Designing a minibinder against an Imm11 family protein

This site on an Imm11 family protein from Cytophagales poses a mixed chemical problem: one small binder must accommodate charged arginines, nonpolar side chains and exposed backbone. All structures here are computed, as is every judgement that a change raises, lowers or preserves binding.

Target: MDKVYKLSHDYNHSGDPERDAFHVPFEGDNNISAYMIDTEMYGSDLLPDRIYFQANFQLIPSYDYPLTDLNIPVMHRRMLDVFLSLGEIKYEGIPVIMIDDTYLDKRFDDSGNLDPLVPKNEDYLAVRLTDGLYDFLDLDNSEYRPSRVNPNIPSRIRKAVLKKADQGFPPLFRVKFTPSTLFISQAAKEALEVNNIKGCVFEEVEVSKT

Starting binder, 69 residues: MLTAKQELEKAIFKVGEEGNYELYELAKERLLSLDEEEAYNLMMVIEEGFKIDDEDEFDDYVYNYIKEN

Modelled complex:
């Protein structure tokens, strides 16, 4: 039986309960939307060319999967490479530039370009999955409150149970009715662990026996 | 400093993280049509809702606000 896991951030590795990196707005028209993960509402032509975060440069090397204040997953390029080693992933990558959070003065020139003297780290990427939402939720075995409008779909899901994936679960994916959650296959979990990818927590999700 | 729409987007995502698919979709549909003041008001309603211990009472509180506005 192929297992499946929720992918979450490891809050305990930093000793800081809030965030590992914080979005830095810059002079320009780039309004970052939390909805960049929603490919139906937020098309590829609306994506920013790059996203700036500020982070503690003494700590950031400990996080392949840093928790940020934006809703798009940010991961070290080596973490993405682990997923790509397991199969095709349909995604759009947005370059991430981490800025040393101790550099407090002017970071950007009048044209919105980062001053070359500002310490930066470009090893991270924001990853937006583009293969849509998989229809893996097993409503018959899940615990949920029915929708007020359409009782055949959930309103609130209290316990998600996934259908058995006859062809296996994708390495990294999202599921219909749970749009804010990332899931990974058992093979992906094992590969992340073997490669010592840091900053992840895996929570096993029940899969239907039938 | 985040705009009211950006703060609302974060609140909507958190609603989704808590498994509340219906409210997530309803609030998302409103998001594109709201001005800054309307976004702030909805964001505040969701944040007040998070203080409600009972999940069904939370869901109804926010749902009724969206339905009426």
């Amino acid at each position: 039986m192929d297992k499946v896991y929720k992918l979450s951030h490891d809050y305990n590795h930093s000793g800081d309960p809030e965030r590992d990196a914080f979005h830095v707005p810059f002079e320009g028209d780039n309004n970052i939307s939390a909805y960049m993960i929603d490919t139906e509402m937020y098309g590829s032509d609306l994506l920013p060319d790059r996203i700036y975060f500020q982070a503690n440069f003494q700590l950031i090397p400990s996080y392949d999967y840093p928790l940020t204040d934006l809703n798009i997953p940010v991961m070290h390029r080596r973490m993405l490479d682990v997923f790509l080693s397991l199969g095709e992933i349909k995604y759009e990558g947005i370059p991430v530039i981490m800025i040393d959070d101790t550099y407090l003065d002017k970071r950007f020139d009048d044209s919105g370009n980062l001053d070359p003297l500002v310490p930066k780290n470009e090893d991270y990427l924001a990853v937006r999955l583009t293969d849509g939402l998989y229809d893996f939720l097993d409503l018959d075995n899940s615990e949920y409150r029915p929708s007020r409008v359409n009782p055949n779909i959930p309103s609130r899901i209290r316990k998600a149970v996934l259908k058995k994936a006859d062809q296996g679960f994708p390495p990294l994916f999202r599921v219909k009715f749970t749009p804010s959650t990332l899931f990974i296959s058992q093979a992906a979990k094992e590969a992340l662990e073997v490669n010592n990818i840091k900053g992840c927590v895996f929570e096993e999700v029940e899969v239907s026996k039938t | 400093m985040l705009t009211a729409k950006q703060e609302l987007e974060k609140a909507i995502f958190k609603v989704g993280e808590e498994g509340n698919y219906e409210l997530y979709e309803l609030a998302k549909e409103r998001l594109l049509s709201l001005d800054e003041e309307e976004a702030y008001n909805l964001m505040m309603v969701i944040e007040e809702g998070f203080k409600i211990d009972d999940e069904d009472e939370f869901d109804d509180y926010v749902y009724n606000y969206i339905k009426e506005n």

Each candidate is compared with the template, the best design so far. Residues belong to the binder unless marked as the target's.

Problem: Does F13E + E22D favour binding or disfavour it?

Solution: It strongly disfavours predicted binding. In helix 1, Phe13 packs against target Asn71 and Ser180; Glu13 hydrogen-bonds to both but lacks the ring's broad nonpolar face. In helix 2, the shorter Asp22 loses Glu22's salt bridge to target Arg148. Either loss could matter, and the starting design remains the template.

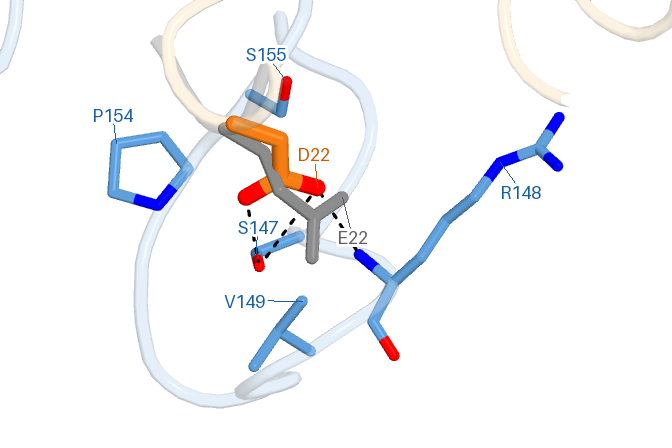
E22D (old side chain gray, new orange) beside target Ser147, Arg148 and Ser155 (blue). Throughout, dashed lines are the polar contacts of just the one model drawn; the text goes by what most predictions agree on, which may be fewer bonds.

Problem: Is G19N + D59E an upgrade over the template for binding?

Solution: No, it is predicted to be a sideways move. Asn19, in a loop, keeps glycine's backbone hydrogen bond to target Ile157 and adds packing there. Glu59, in helix 4, retains salt bridges to target Arg145 and Arg156 and also reaches Arg148. The extra contacts bring no evident gain, so the template stays.

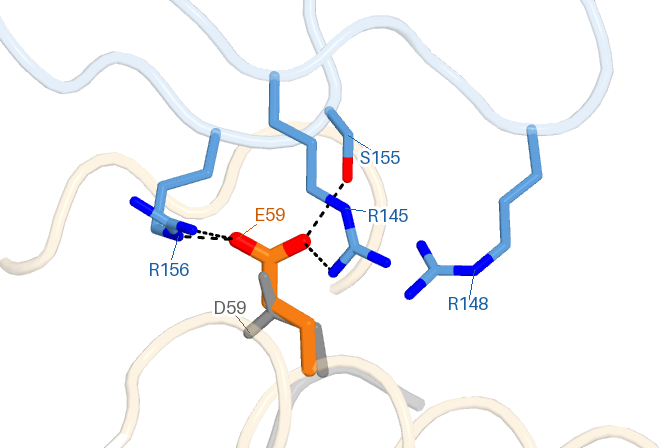
D59E with target Arg145, Arg148, Ser155 and Arg156.

Problem: Could E9A + E22D weaken the interaction with the target?

Solution: Unlikely; it is predicted to strengthen it. Ala9, in helix 1, trades glutamate's hydrogen bonds with target Ser33 and Ala34 for packing on target Ser33 and Met36. Gln6 now also touches target Met36, and Ile12 meets target Ile37. Asp22 again lacks the salt bridge. A small, uncharged residue at 9 plausibly lets the helix settle closer, though neither substitution is tested alone. This candidate becomes the template.

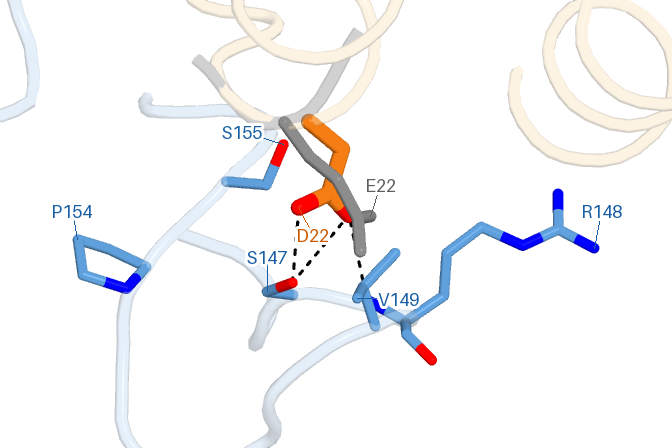
E22D near target Ser147, Arg148 and Ser155.

Problem: Give a verdict on F13E + E55D: tighter, looser, or same binding?

Solution: Much looser, by prediction. Glu13 still touches target Asn71 and Ser180, but Gln6 and Ala9 lose target Met36. Asp55, in helix 4, swaps a salt bridge to target Arg158 for one to Arg156. Both candidates carrying Glu13 fare badly, suggesting that this spot prefers a ring to a charge.

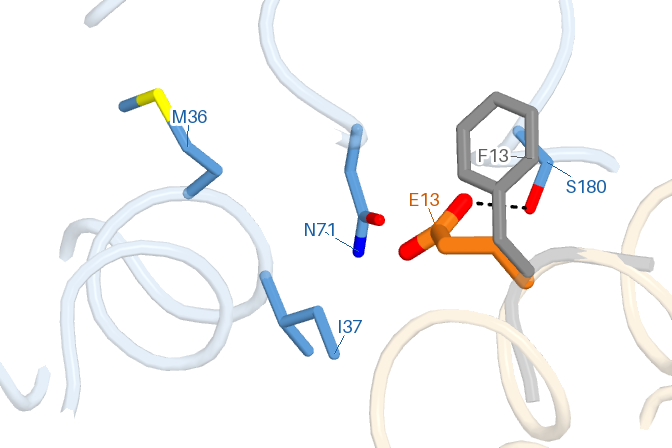
F13E among target Met36, Ile37, Asn71 and Ser180.

Problem: Is Q6N + D22K expected to favour binding or disfavour it?

Solution: Disfavour it. Asn6, in helix 1, exchanges glutamine's packing on target Ile32 and Met36 for polar contacts around target Ser33. Lys22 loses aspartate's hydrogen bonds to target Ser147 and the Arg148 backbone, and brings positive charge toward an arginine-rich loop. Lost packing and repulsion may both contribute.

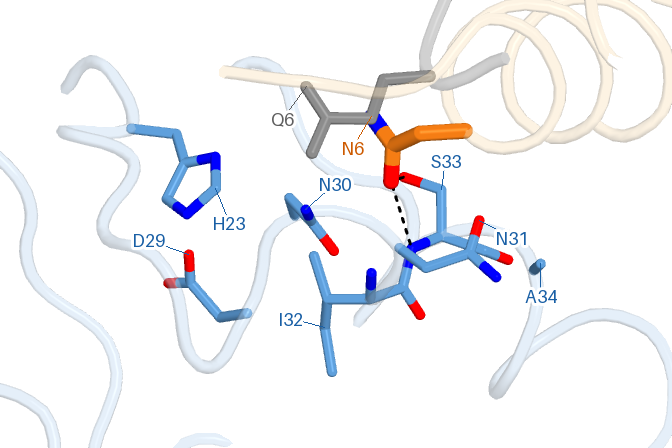
Q6N beside target Asn30, Asn31, Ile32 and Ser33.

Problem: Does E17I + D22E upgrade the template's binding?

Solution: No, the prediction is a large downgrade. Ile17, in helix 1, packs on target Ser180, which Glu17 only grazes, and Glu22 recovers its salt bridge to target Arg148. Yet the helix loses its packing on target Met36 and Ile37. The local gains cannot explain the result; that more distant loss might.

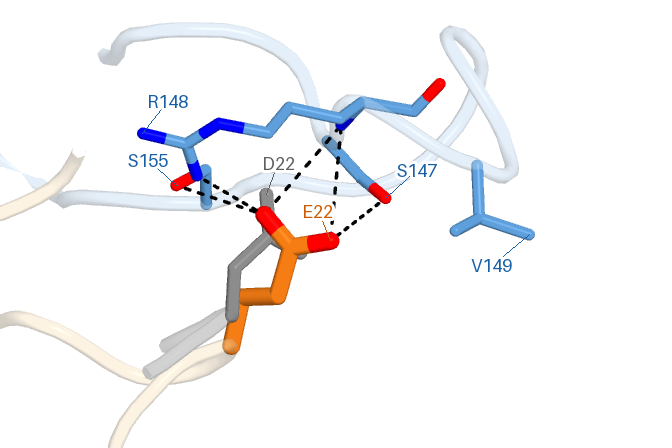
D22E with target Ser147, Arg148 and Ser155.

Problem: Could L31F + D59E weaken the interaction?

Solution: Yes, it likely weakens it greatly. Leu31, in helix 2, rests on target Ile37, whereas the bulkier Phe31 meets target Met41 instead. Glu59 adds a salt bridge to target Arg148. Since D59E appears in an earlier neutral pair, albeit on another template, suspicion falls on the ring's fit.

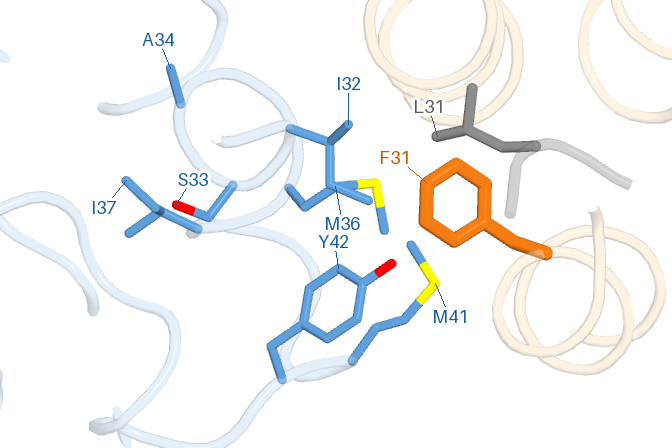
L31F near target Met36, Ile37, Met41 and Tyr42.

Problem: What is the verdict on Y21N + Y63L: tighter, looser, or the same?

Solution: Predicted binding is far looser. Tyr21, in helix 2, spreads across target Ile153, Ser155, Phe177 and Pro179. Asn21 adds hydrogen bonds to the target backbone but gives up the isoleucine and proline. In helix 4, Leu63 scarcely reaches target Arg148, against which Tyr63 packs. Polar bonds apparently cannot repay the loss of two rings.

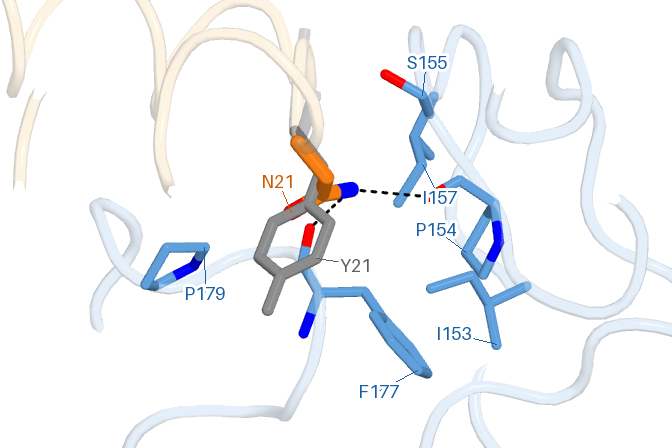
Y21N among target Ile153, Ser155, Phe177 and Pro179.

Problem: Does N20G + L32R favour or disfavour binding?

Solution: It is computed to disfavour it heavily. Gly20 has no side chain to replace the loop asparagine's hydrogen bond to target Ser155 and packing on target Arg156. Arg32, in helix 2, leaves leucine's contact with target Tyr42 for target Met41 and a salt bridge to target Asp38. Gln6 also slips off its nonpolar partners. A floppier loop or the new charge could be responsible.

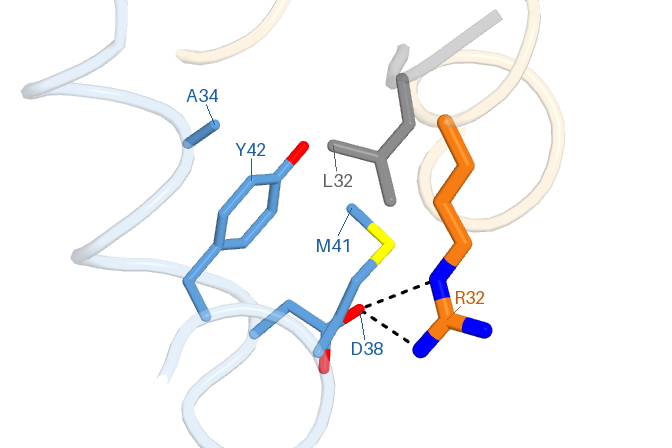
L32R beside target Asp38, Met41 and Tyr42.

Problem: For binding, is L2R + G19L an upgrade over the template?

Solution: No, it is a predicted downgrade. Near the binder's N-terminus, Arg2 replaces packing on target His23 with a salt bridge to target Asp69. Leu19 packs on target Ile157 and Thr178 but loses glycine's backbone bond to target Arg156. Leucine may constrain the loop, though asparagine here is tolerated in an earlier pair, and the cause remains unclear.

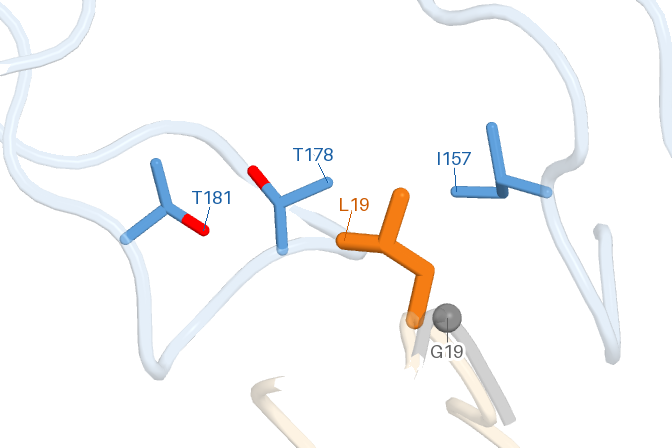
G19L with target Ile157, Thr178 and Thr181.

Problem: Might L32K + E55N weaken the interaction with the target?

Solution: Yes, it likely weakens it substantially. Lys32 loses target Tyr42 and finds no lasting partner. Neutral Asn55 still lies against target Arg156 but forfeits salt bridges to target Arg145 and Arg158. The binder shifts position, perhaps because it loses a nonpolar and an ionic anchor together.

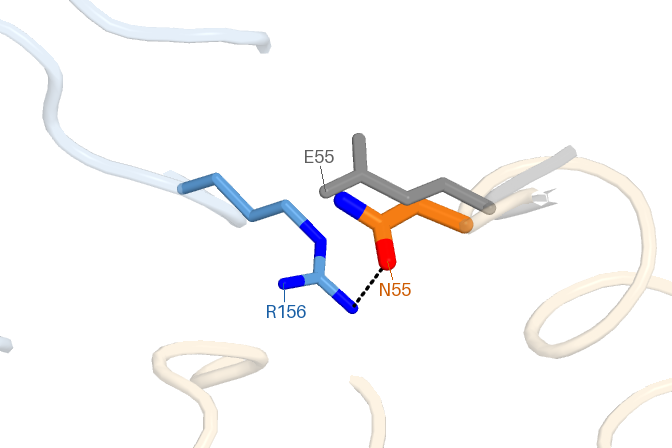
E55N near target Arg156, with the old binder laid onto the new pose.

Problem: Give a verdict on D22E + Y24F: tighter, looser, or same binding?

Solution: Tighter, according to the prediction. Phe24, in helix 2, keeps tyrosine's packing on target Ile37 and Pro179 while shedding its hydrogen bond to the target backbone. Glu22 bonds to target Ser147 and the Ser155 backbone, with no Arg148 salt bridge this time. Glu55 and Asp59 each gain a salt bridge. A plain ring may suit its nonpolar neighbours better, but the credit cannot be divided. This candidate is the new template.

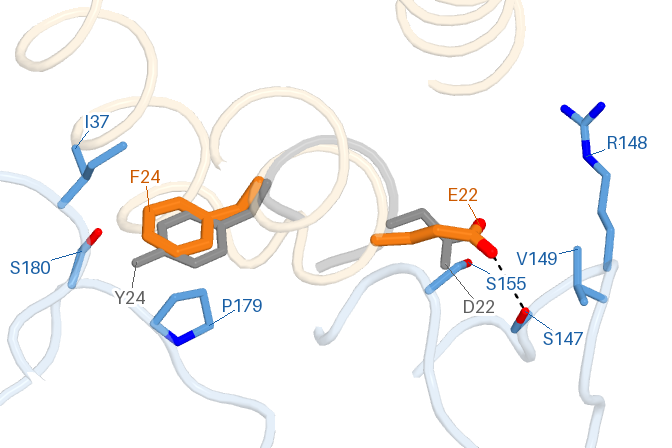
D22E + Y24F with target Ile37, Ser147, Ser155 and Pro179.

Problem: Does I12V + E22H favour binding or disfavour it?

Solution: It strongly disfavours predicted binding, and the binder cannot be placed reliably. Valine shortens the helix 1 side chain that touches target Ile37, while histidine removes the acid that bonds to target Ser147. Without a trustworthy structure, the new contacts are unknown.

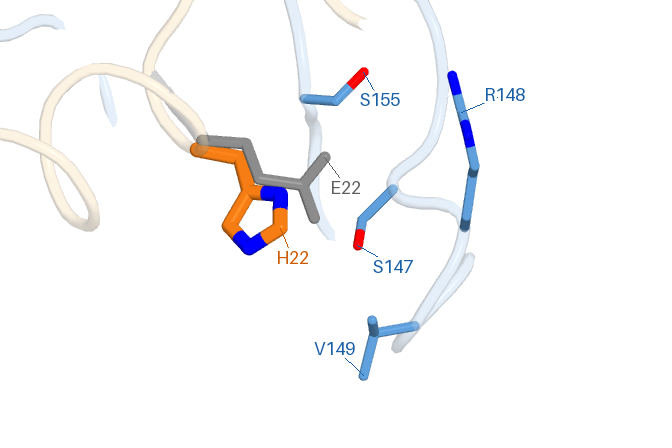
E22H near target Ser147, Arg148 and Ser155, with the candidate laid onto the template's pose.

Problem: Is K10L + K28R an upgrade for binding?

Solution: No, the modelled move is sideways. Leu10, in helix 1, removes a positive charge near target Arg19 and packs on target Met36, Leu70 and Asn71. Arg28, in helix 2, keeps touching target Ile37 and Met41 but loses lysine's salt bridge to target Asp38. The effects may cancel, or both may be small. The template is unchanged.

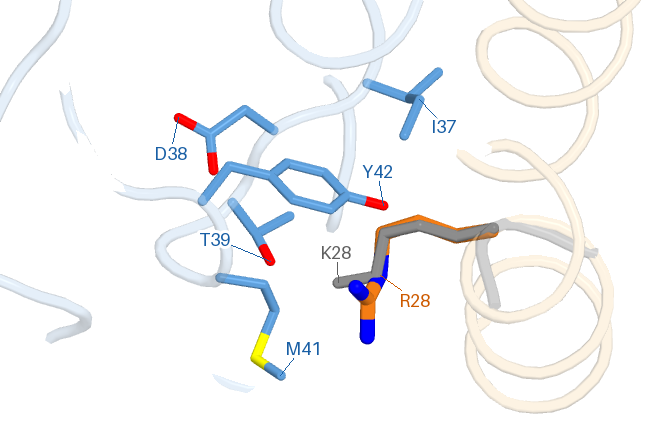
K28R among target Ile37, Asp38, Met41 and Tyr42.

Problem: Could Q6E + E22D weaken the interaction?

Solution: Yes, it likely does. Glu6 loses target Met36 and places a negative charge near target Asp29. Asp22 keeps the bond to target Ser147 and regains one to the target's Arg148 backbone. Since Asp22 serves in an earlier template, repulsion at position 6 is the more plausible cause.

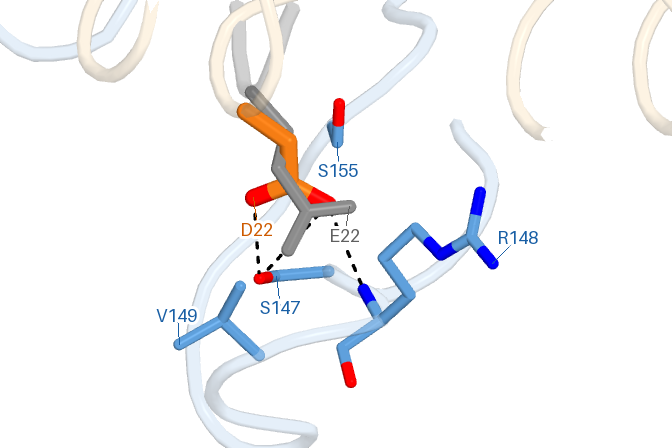
E22D alongside target Ser147, Arg148, Val149 and Ser155.

The best design overall carries E9A + Y24F, with position 22 back at its original glutamate. It is predicted to bind far better than the starting design, with a confidently modelled interface.

Final binder: MLTAKQELAKAIFKVGEEGNYELFELAKERLLSLDEEEAYNLMMVIEEGFKIDDEDEFDDYVYNYIKEN

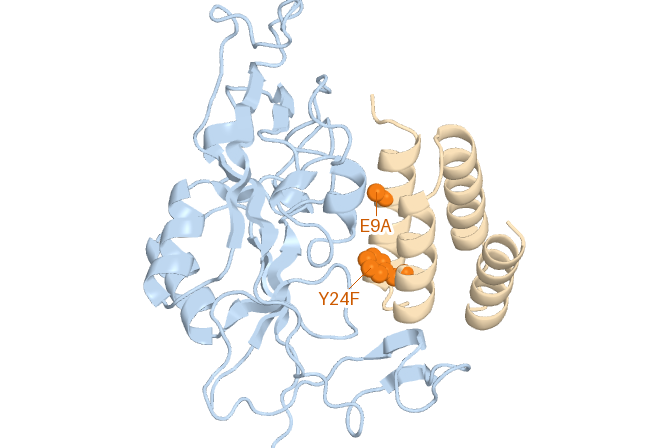
The final complex, with the target pale blue, the binder pale orange and side chains that differ from the start as orange spheres.

Although paired substitutions leave individual roles uncertain, the predictions favour close packing along target Ile32, Met36, Ile37 and Met41. That comes from neutral Gln6, small Ala9, and aliphatic Ile12, Leu31 and Leu32. They favour aromatic rings at 13, against target Asn71 and Ser180, and at 21 and 24, around target Pro179. Gly19 and Asn20 hold the loop against target Arg156 and Ile157, either acid can serve at 22 beside target Ser147, and acids at 55, 56, 59 and 60 complement the target's arginines.

The predictions argue against charge at 6, 13 or 32, lysine or histidine at 22, a bulky ring at 31, and trading nonpolar packing for extra hydrogen bonds or salt bridges.